Engineer: What surface does this minibinder cover on its target, a bacterial ABM domain-containing protein?

The target sequence is: MKGSFSEVKLFQVKPDKLAKFEALITNVAEAQRQQPGCIDVKYVKRFFTIDGVEAGDPPRELTRIVKCVRYFSYWEFDNKESYGKAVKWFFDTYGKEIQRLLIMPFDIHCGNSIY

The starting binder is: GAEERQKAIDKLLDAMNMPLDTPENLEQFIMYYTQYQGLARGIKLSERQVRRARREVRKWVRRNGYKTLINSNYFFFDVAKFVPRLLDRLIQ

Structure prediction before any mutation:
């Protein structure tokens, strides 16, 4: 939604914790959707690449053992103030549990929708 | 080129899978993460930049307190804020 405030967050999950992460995120995403001012929540498992793929062809599925599995989330709010309150709630509630499943800290990007 | 960078990234990913049970281990973890974030931007830190980064990481851990950091619900959030700022300063 144009003018809304959004966060994109990258999770790099330990390969032996994928099932636990995905099970946890189902509940986390539902709770995220309920936060005041939240417009949308999406979680995407990054399991495809465009490396070595010709323009016009679909992305190639990753088939090799990896050091981590990447997920990214999209979390959209009516304004940045609503996001700020929700992000405090998120870390207060799930911060420790989620970080146990990760190899490294989150990669977090924030901005407004321009389309 | 790209294969060497990916090998370096893979080594850092392996290295970050380490215990964080001492202040020194936390400092080393943050150093690996800093180098990883540099490579993700296409930047390999010089030896001088690594030495400067190590001093800054040590100061940051001491200021915040090791036990406070590692026991916080915000531990990874705080590191995720600190490291990009540190990296920006290193490459100026």
């Amino acid at each position: 939604m144009k003018g809304s405030f959004s966060e994109v967050k990258l999770f790099q999950v330990k390969p032996d914790k994928l099932a636990k992460f995905e099970a946890l995120i189902t509940n986390v995403a539902e709770a995220q959707r309920q936060q005041p001012g939240c417009i949308d929540v999406k979680y995407v498992k990054r399991f495809f690449t465009i490396d070595g793929v010709e323009a016009g062809d679909p992305p190639r599925e990753l088939t090799r053992i990896v050091k981590c599995v990447r997920y990214f989330s999209y979390w959209e709010f009516d304004n940045k103030e609503s996001y700020g309150k929700a992000v405090k709630w998120f870390f207060d509630t799930y911060g420790k549990e989620i970080q146990r499943l990760l190899i490294m800290p989150f990669d977090i990007h924030c901005g407004n929708s321009i389309y | 080129g790209a294969e060497e960078r990916q090998k370096a990234i893979d080594k850092l990913l392996d290295a970050m899978n380490m215990p964080l049970d001492t202040p020194e281990n936390l400092e080393q973890f943050i150093m690996y993460y800093t180098q990883y974030q540099g490579l993700a931007r296409g930047i390999k830190l010089s030896e001088r930049q690594v030495r400067r980064a190590r001093r800054e990481v040590r100061k940051w851990v001491r200021r915040n307190g090791y036990k406070t950091l590692i026991n916080s619900n915000y531990f990874f959030f705080d590191v995720a804020k600190f490291v990009p700022r540190l990296l920006d300063r290193l490459i100026q």

Analyst: It covers a largely hydrophobic target loop, Leu102 to Phe106, the strand residue Ile108, and a helix bearing Phe91, Asp92, Lys96 and Gln99. The binder's first helix also meets target Lys67. All structures and changes in binding here are computed, not measured.

Engineer: What does Leu87Val do in the binder's fifth helix?

Analyst: Predicted binding is improved. Neither side chain keeps a lasting contact with the target, so the contacts do not explain why. Val87 enters the parent sequence, the best design so far, on which each variant is built and against which it is judged.

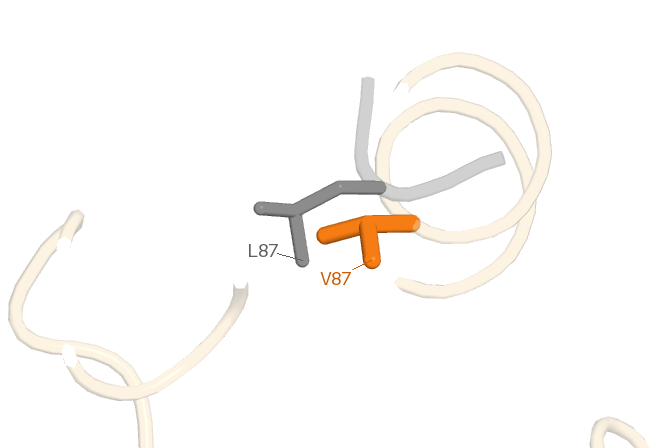
Leu87Val, with the old side chain gray and the new one orange; target residues, blue in close-ups, are too distant to appear here. Dashes in these pictures mark polar contacts in a single prediction; a bond that most other predictions lack is treated as absent in the text.

Engineer: And Asn73Met, in the loop before that helix?

Analyst: It comes out behind in the prediction. Asn73 lies against target Phe91, Asp92 and Lys96. Methionine loses Phe91, and binder Tyr36 and Tyr74 lose hydrogen bonds, suggesting that the longer side chain shifts how the binder sits.

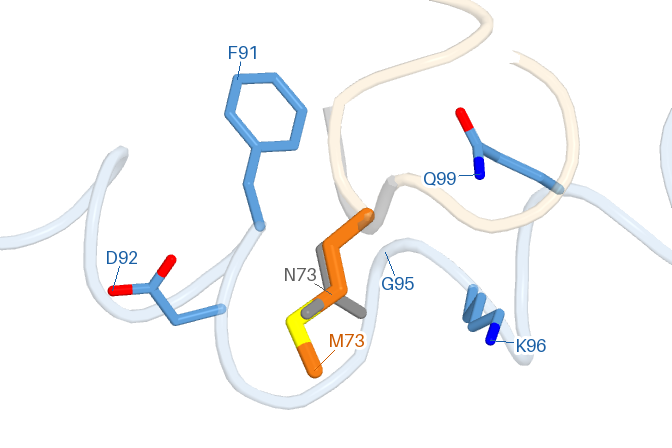
Asn73Met beside target Phe91, Asp92 and Lys96.

Engineer: How does Phe77Pro fare in the fifth helix?

Analyst: It is strongly disfavored by the calculation. The phenyl ring rests on target Phe91 and Ile108, while the variant cannot be placed reliably. Proline removes that ring and probably distorts the helix too.

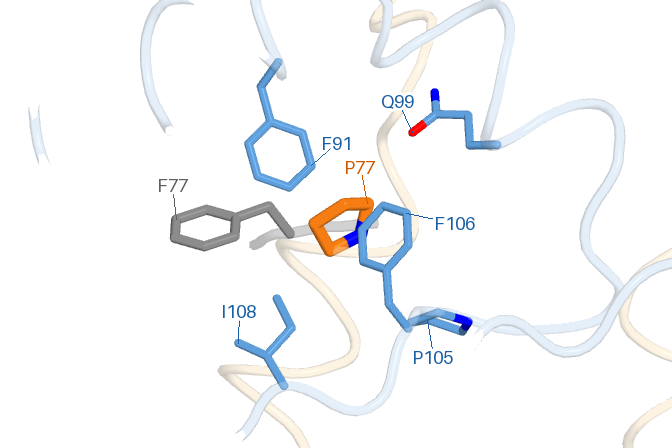
Phe77Pro laid onto the parent's pose, near target Phe91 and Ile108.

Engineer: What about Phe75Gln nearby?

Analyst: This is expected to be a far weaker binder. Phe75 leans on target Gln99, and with glutamine no dependable complex emerges. The ring may also support the binder's own fold.

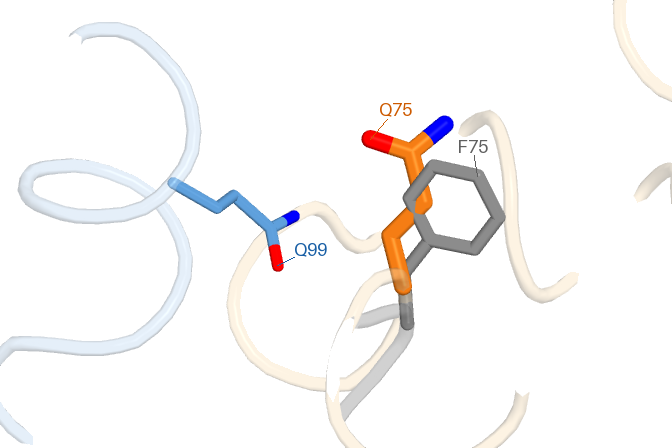
Phe75Gln laid onto the parent's pose, beside target Gln99.

Engineer: Suppose Ser72Glu in the loop accompanies Phe76Gln in the fifth helix?

Analyst: Predicted binding is greatly reduced, leaving the binder's placement uncertain. In the parent, both positions make backbone hydrogen bonds to target Gln99, and Phe76 nestles against target Leu102, Met104, Pro105 and Phe106. Losing that hydrophobic cover is a plausible cause, but the substitutions cannot be separated.

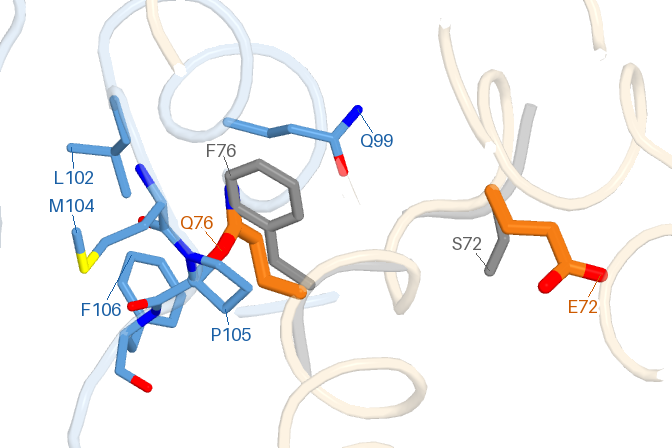
Ser72Glu and Phe76Gln with target Gln99, Leu102, Met104, Pro105 and Phe106.

Engineer: What happens with Tyr74Glu in the binder's loop?

Analyst: It is computed to be highly unfavorable. Tyrosine touches target Phe91 and hydrogen-bonds to Asp92 and the Lys88 backbone. Glutamate gives no trustworthy arrangement, perhaps because it removes the ring and brings a negative charge toward Asp92.

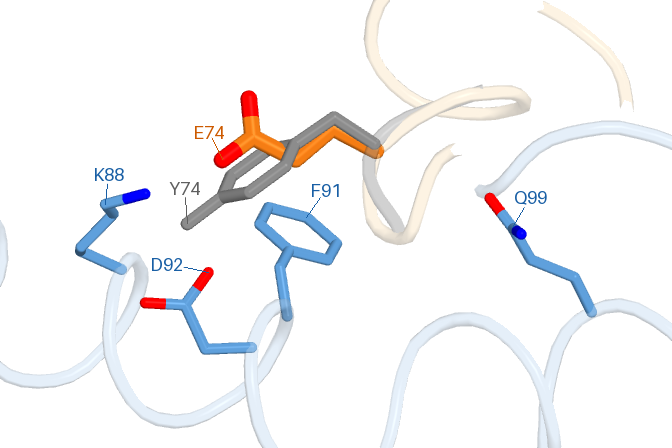
Tyr74Glu near target Lys88, Phe91 and Asp92.

Engineer: And Tyr33Ile, in the second helix?

Analyst: Predicted binding is about unchanged, so the parent stays. Isoleucine still covers target Met104 and Pro105. Backbone hydrogen bonds to target Gln99 disappear elsewhere, possibly offset by new packing against Ile103 and Val87.

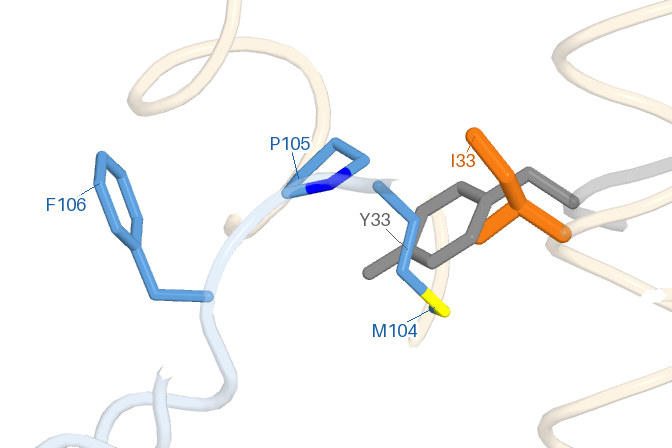
Tyr33Ile beside target Met104, Pro105 and Phe106.

Engineer: What of Asn71Phe, in the fourth helix, together with Phe75Gln?

Analyst: The pair comes out far behind in the prediction. Asn71 makes a backbone hydrogen bond to target Lys96 and Phe75 meets target Gln99, but the variant has no reliable docked position. Phe75Gln behaves similarly alone, so Asn71Phe evidently fails to rescue it.

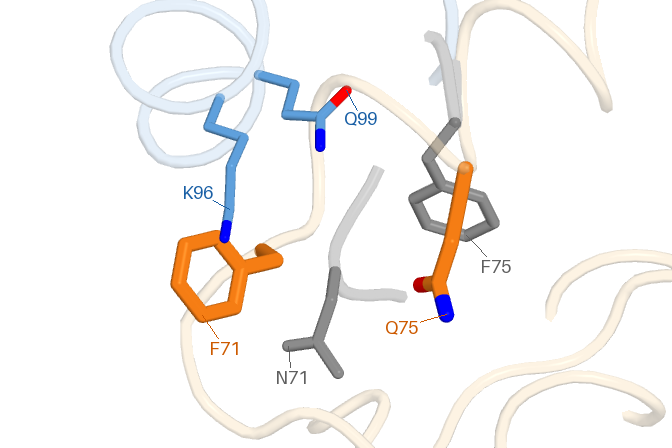
Asn71Phe and Phe75Gln laid onto the parent's pose, near target Lys96 and Gln99.

Engineer: How about Asn71Thr with Phe76Trp?

Analyst: The calculation disfavors it. Threonine preserves the backbone bond to target Lys96, whereas tryptophan loses target Leu102 and the backbone bond to Gln99. The larger ring may fit less well, though neither substitution is isolated.

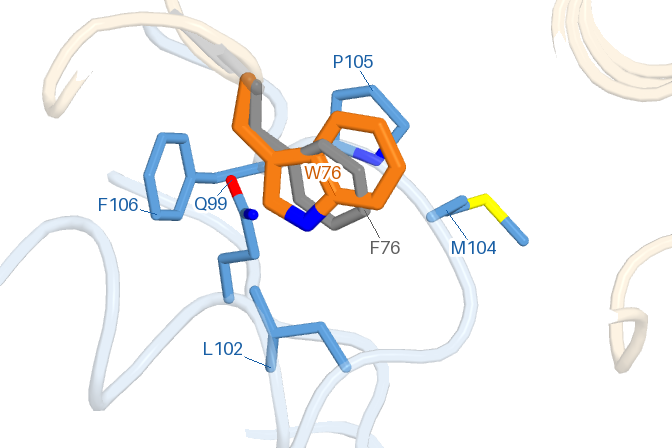
Phe76Trp among target Gln99, Leu102, Met104, Pro105 and Phe106.

Engineer: And Asn73Leu with Val79Ile, in the fifth helix?

Analyst: Predicted binding is sharply reduced. Asn73 sits against the target helix and Val79 against target Pro105, while the variant's contacts are too uncertain to read. Either site might be crowded by its replacement.

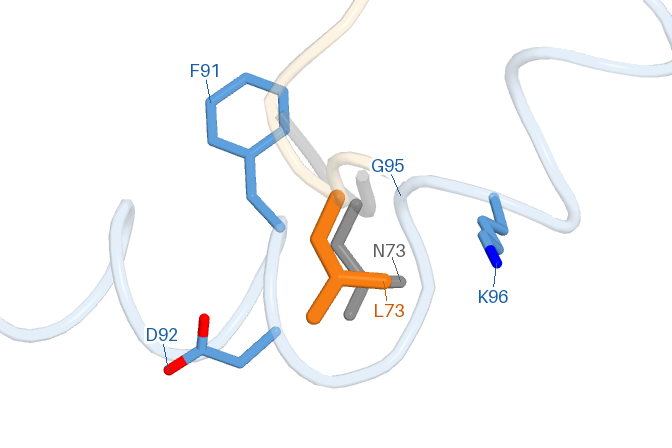
Asn73Leu near target Phe91, Asp92 and Lys96.

Engineer: What does Tyr36Asn do in the second helix?

Analyst: A weaker binder is expected. Tyrosine hydrogen-bonds to target Gln12 and presses against Met104. Asparagine only grazes Met104 and seems too short to reach Gln12.

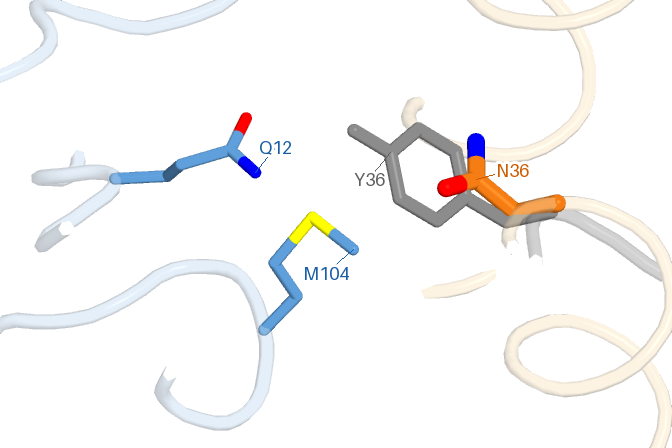
Tyr36Asn with target Gln12 and Met104.

Engineer: How does Phe76Ile compare with the parent?

Analyst: It is computed to be unfavorable. Isoleucine picks up target Phe91 but gives up Leu102, Met104 and the backbone bond to Gln99. A flat phenyl ring apparently spans this patch better than a short, branched side chain.

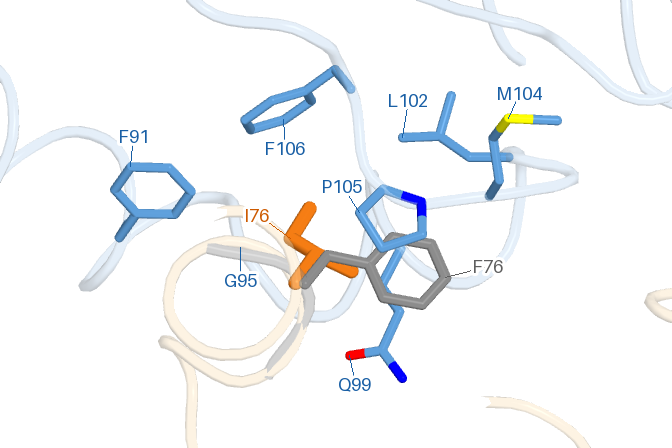
Phe76Ile amid target Phe91, Gln99, Leu102 and Met104.

Engineer: And Phe77Tyr?

Analyst: It comes out ahead in the prediction, and Tyr77 joins the parent sequence. The ring still rests on target Phe91 and Ile108. The hydroxyl shows no hydrogen bond to the target, and binder Leu13 and Ser72 lose contacts, so the gain has no clear structural explanation.

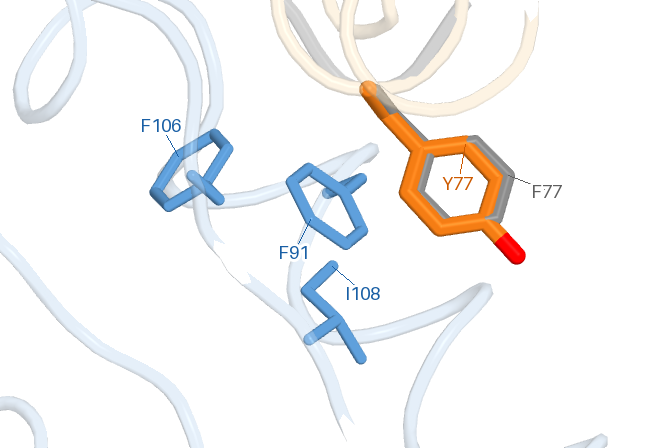
Phe77Tyr beside target Phe91, Phe106 and Ile108.

Engineer: What about Leu13Ala in the first helix?

Analyst: It is roughly level in the prediction, and Leu13 stays. Leucine lies against target Lys67, while alanine merely brushes Ile103 and Met104. New contacts from binder Tyr33 and Ala80 to target Phe106 may compensate.

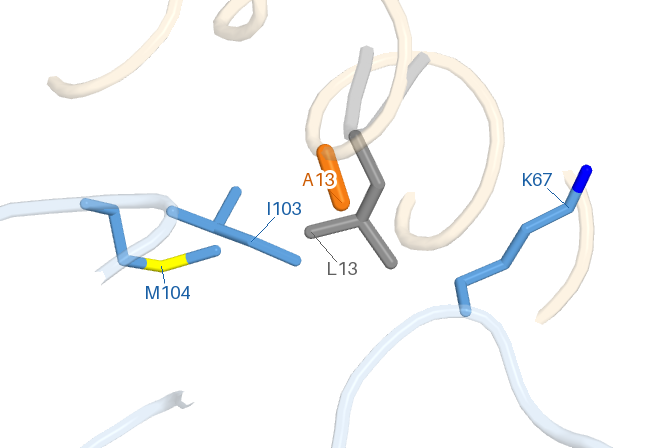
Leu13Ala near target Lys67, Ile103 and Met104.

Engineer: How does Tyr33Thr fare?

Analyst: Predicted binding is essentially unchanged, so Tyr33 remains. Threonine keeps target Pro105 but loses Met104. Taken with the isoleucine variant, this suggests that position 33 does not need a ring.

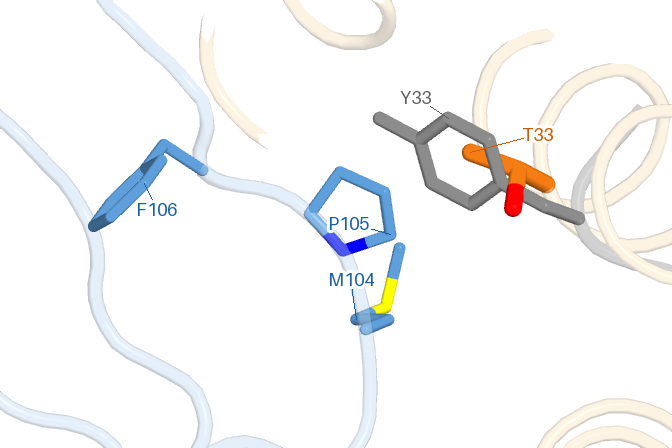
Tyr33Thr with target Met104, Pro105 and Phe106.

Engineer: And Leu13Ile combined with Gln37Arg in the second helix?

Analyst: The pair is favored by the calculation, and both are kept. Ile13 retains target Lys67 and adds Ile103 and Met104. Gln37 has no persistent target partner, whereas Arg37 forms a salt bridge with target Asp107. Binder Tyr33 and Ala80 also engage target Phe106. Added packing and charge pairing could both help, but neither substitution can take sole credit.

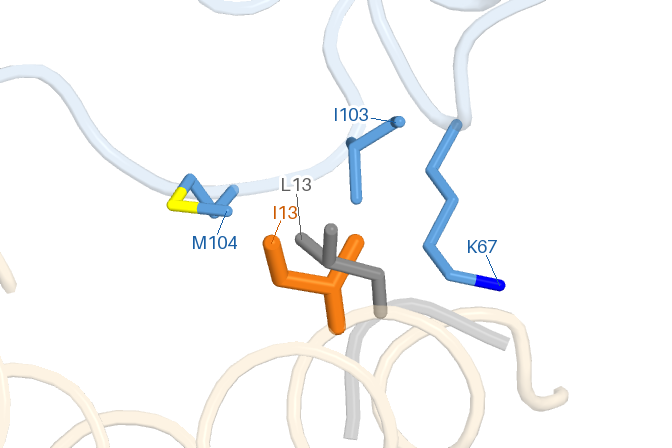
Leu13Ile beside target Lys67, Ile103 and Met104.

Engineer: Which design ranks highest overall?

Analyst: The one carrying Leu13Ile, Gln37Arg, Phe77Tyr and Leu87Val. It is expected to be a far stronger binder than the start, and its interface is predicted with confidence.

Its sequence is: GAEERQKAIDKLIDAMNMPLDTPENLEQFIMYYTQYRGLARGIKLSERQVRRARREVRKWVRRNGYKTLINSNYFFYDVAKFVPRLVDRLIQ

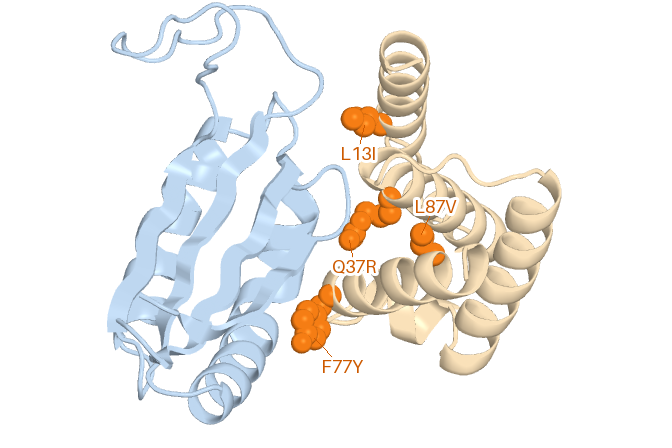
The final complex, with the target pale blue, the binder pale orange and side chains that differ from the start as orange spheres.

Engineer: What does this target want from a binder?

Analyst: The predictions favor an aromatic run at binder positions 74 to 77: tyrosine at 74 to hydrogen-bond with the target helix, phenylalanine at 75 against Gln99, phenylalanine at 76 across the hydrophobic loop, and tyrosine at 77 over Phe91 and Ile108. Around that core they favor a compact Asn73, Tyr36 reaching target Gln12, and Ile13 together with an Arg37 facing target Asp107. Val87 is preferred away from the interface, while positions 13 and 33 tolerate smaller side chains.

They disfavor trading the core rings for glutamine, glutamate or proline, placing isoleucine at 76 or methionine at 73, and shortening Tyr36 to asparagine. Tryptophan at 76 and leucine at 73 also warrant caution, though each appears only alongside another substitution.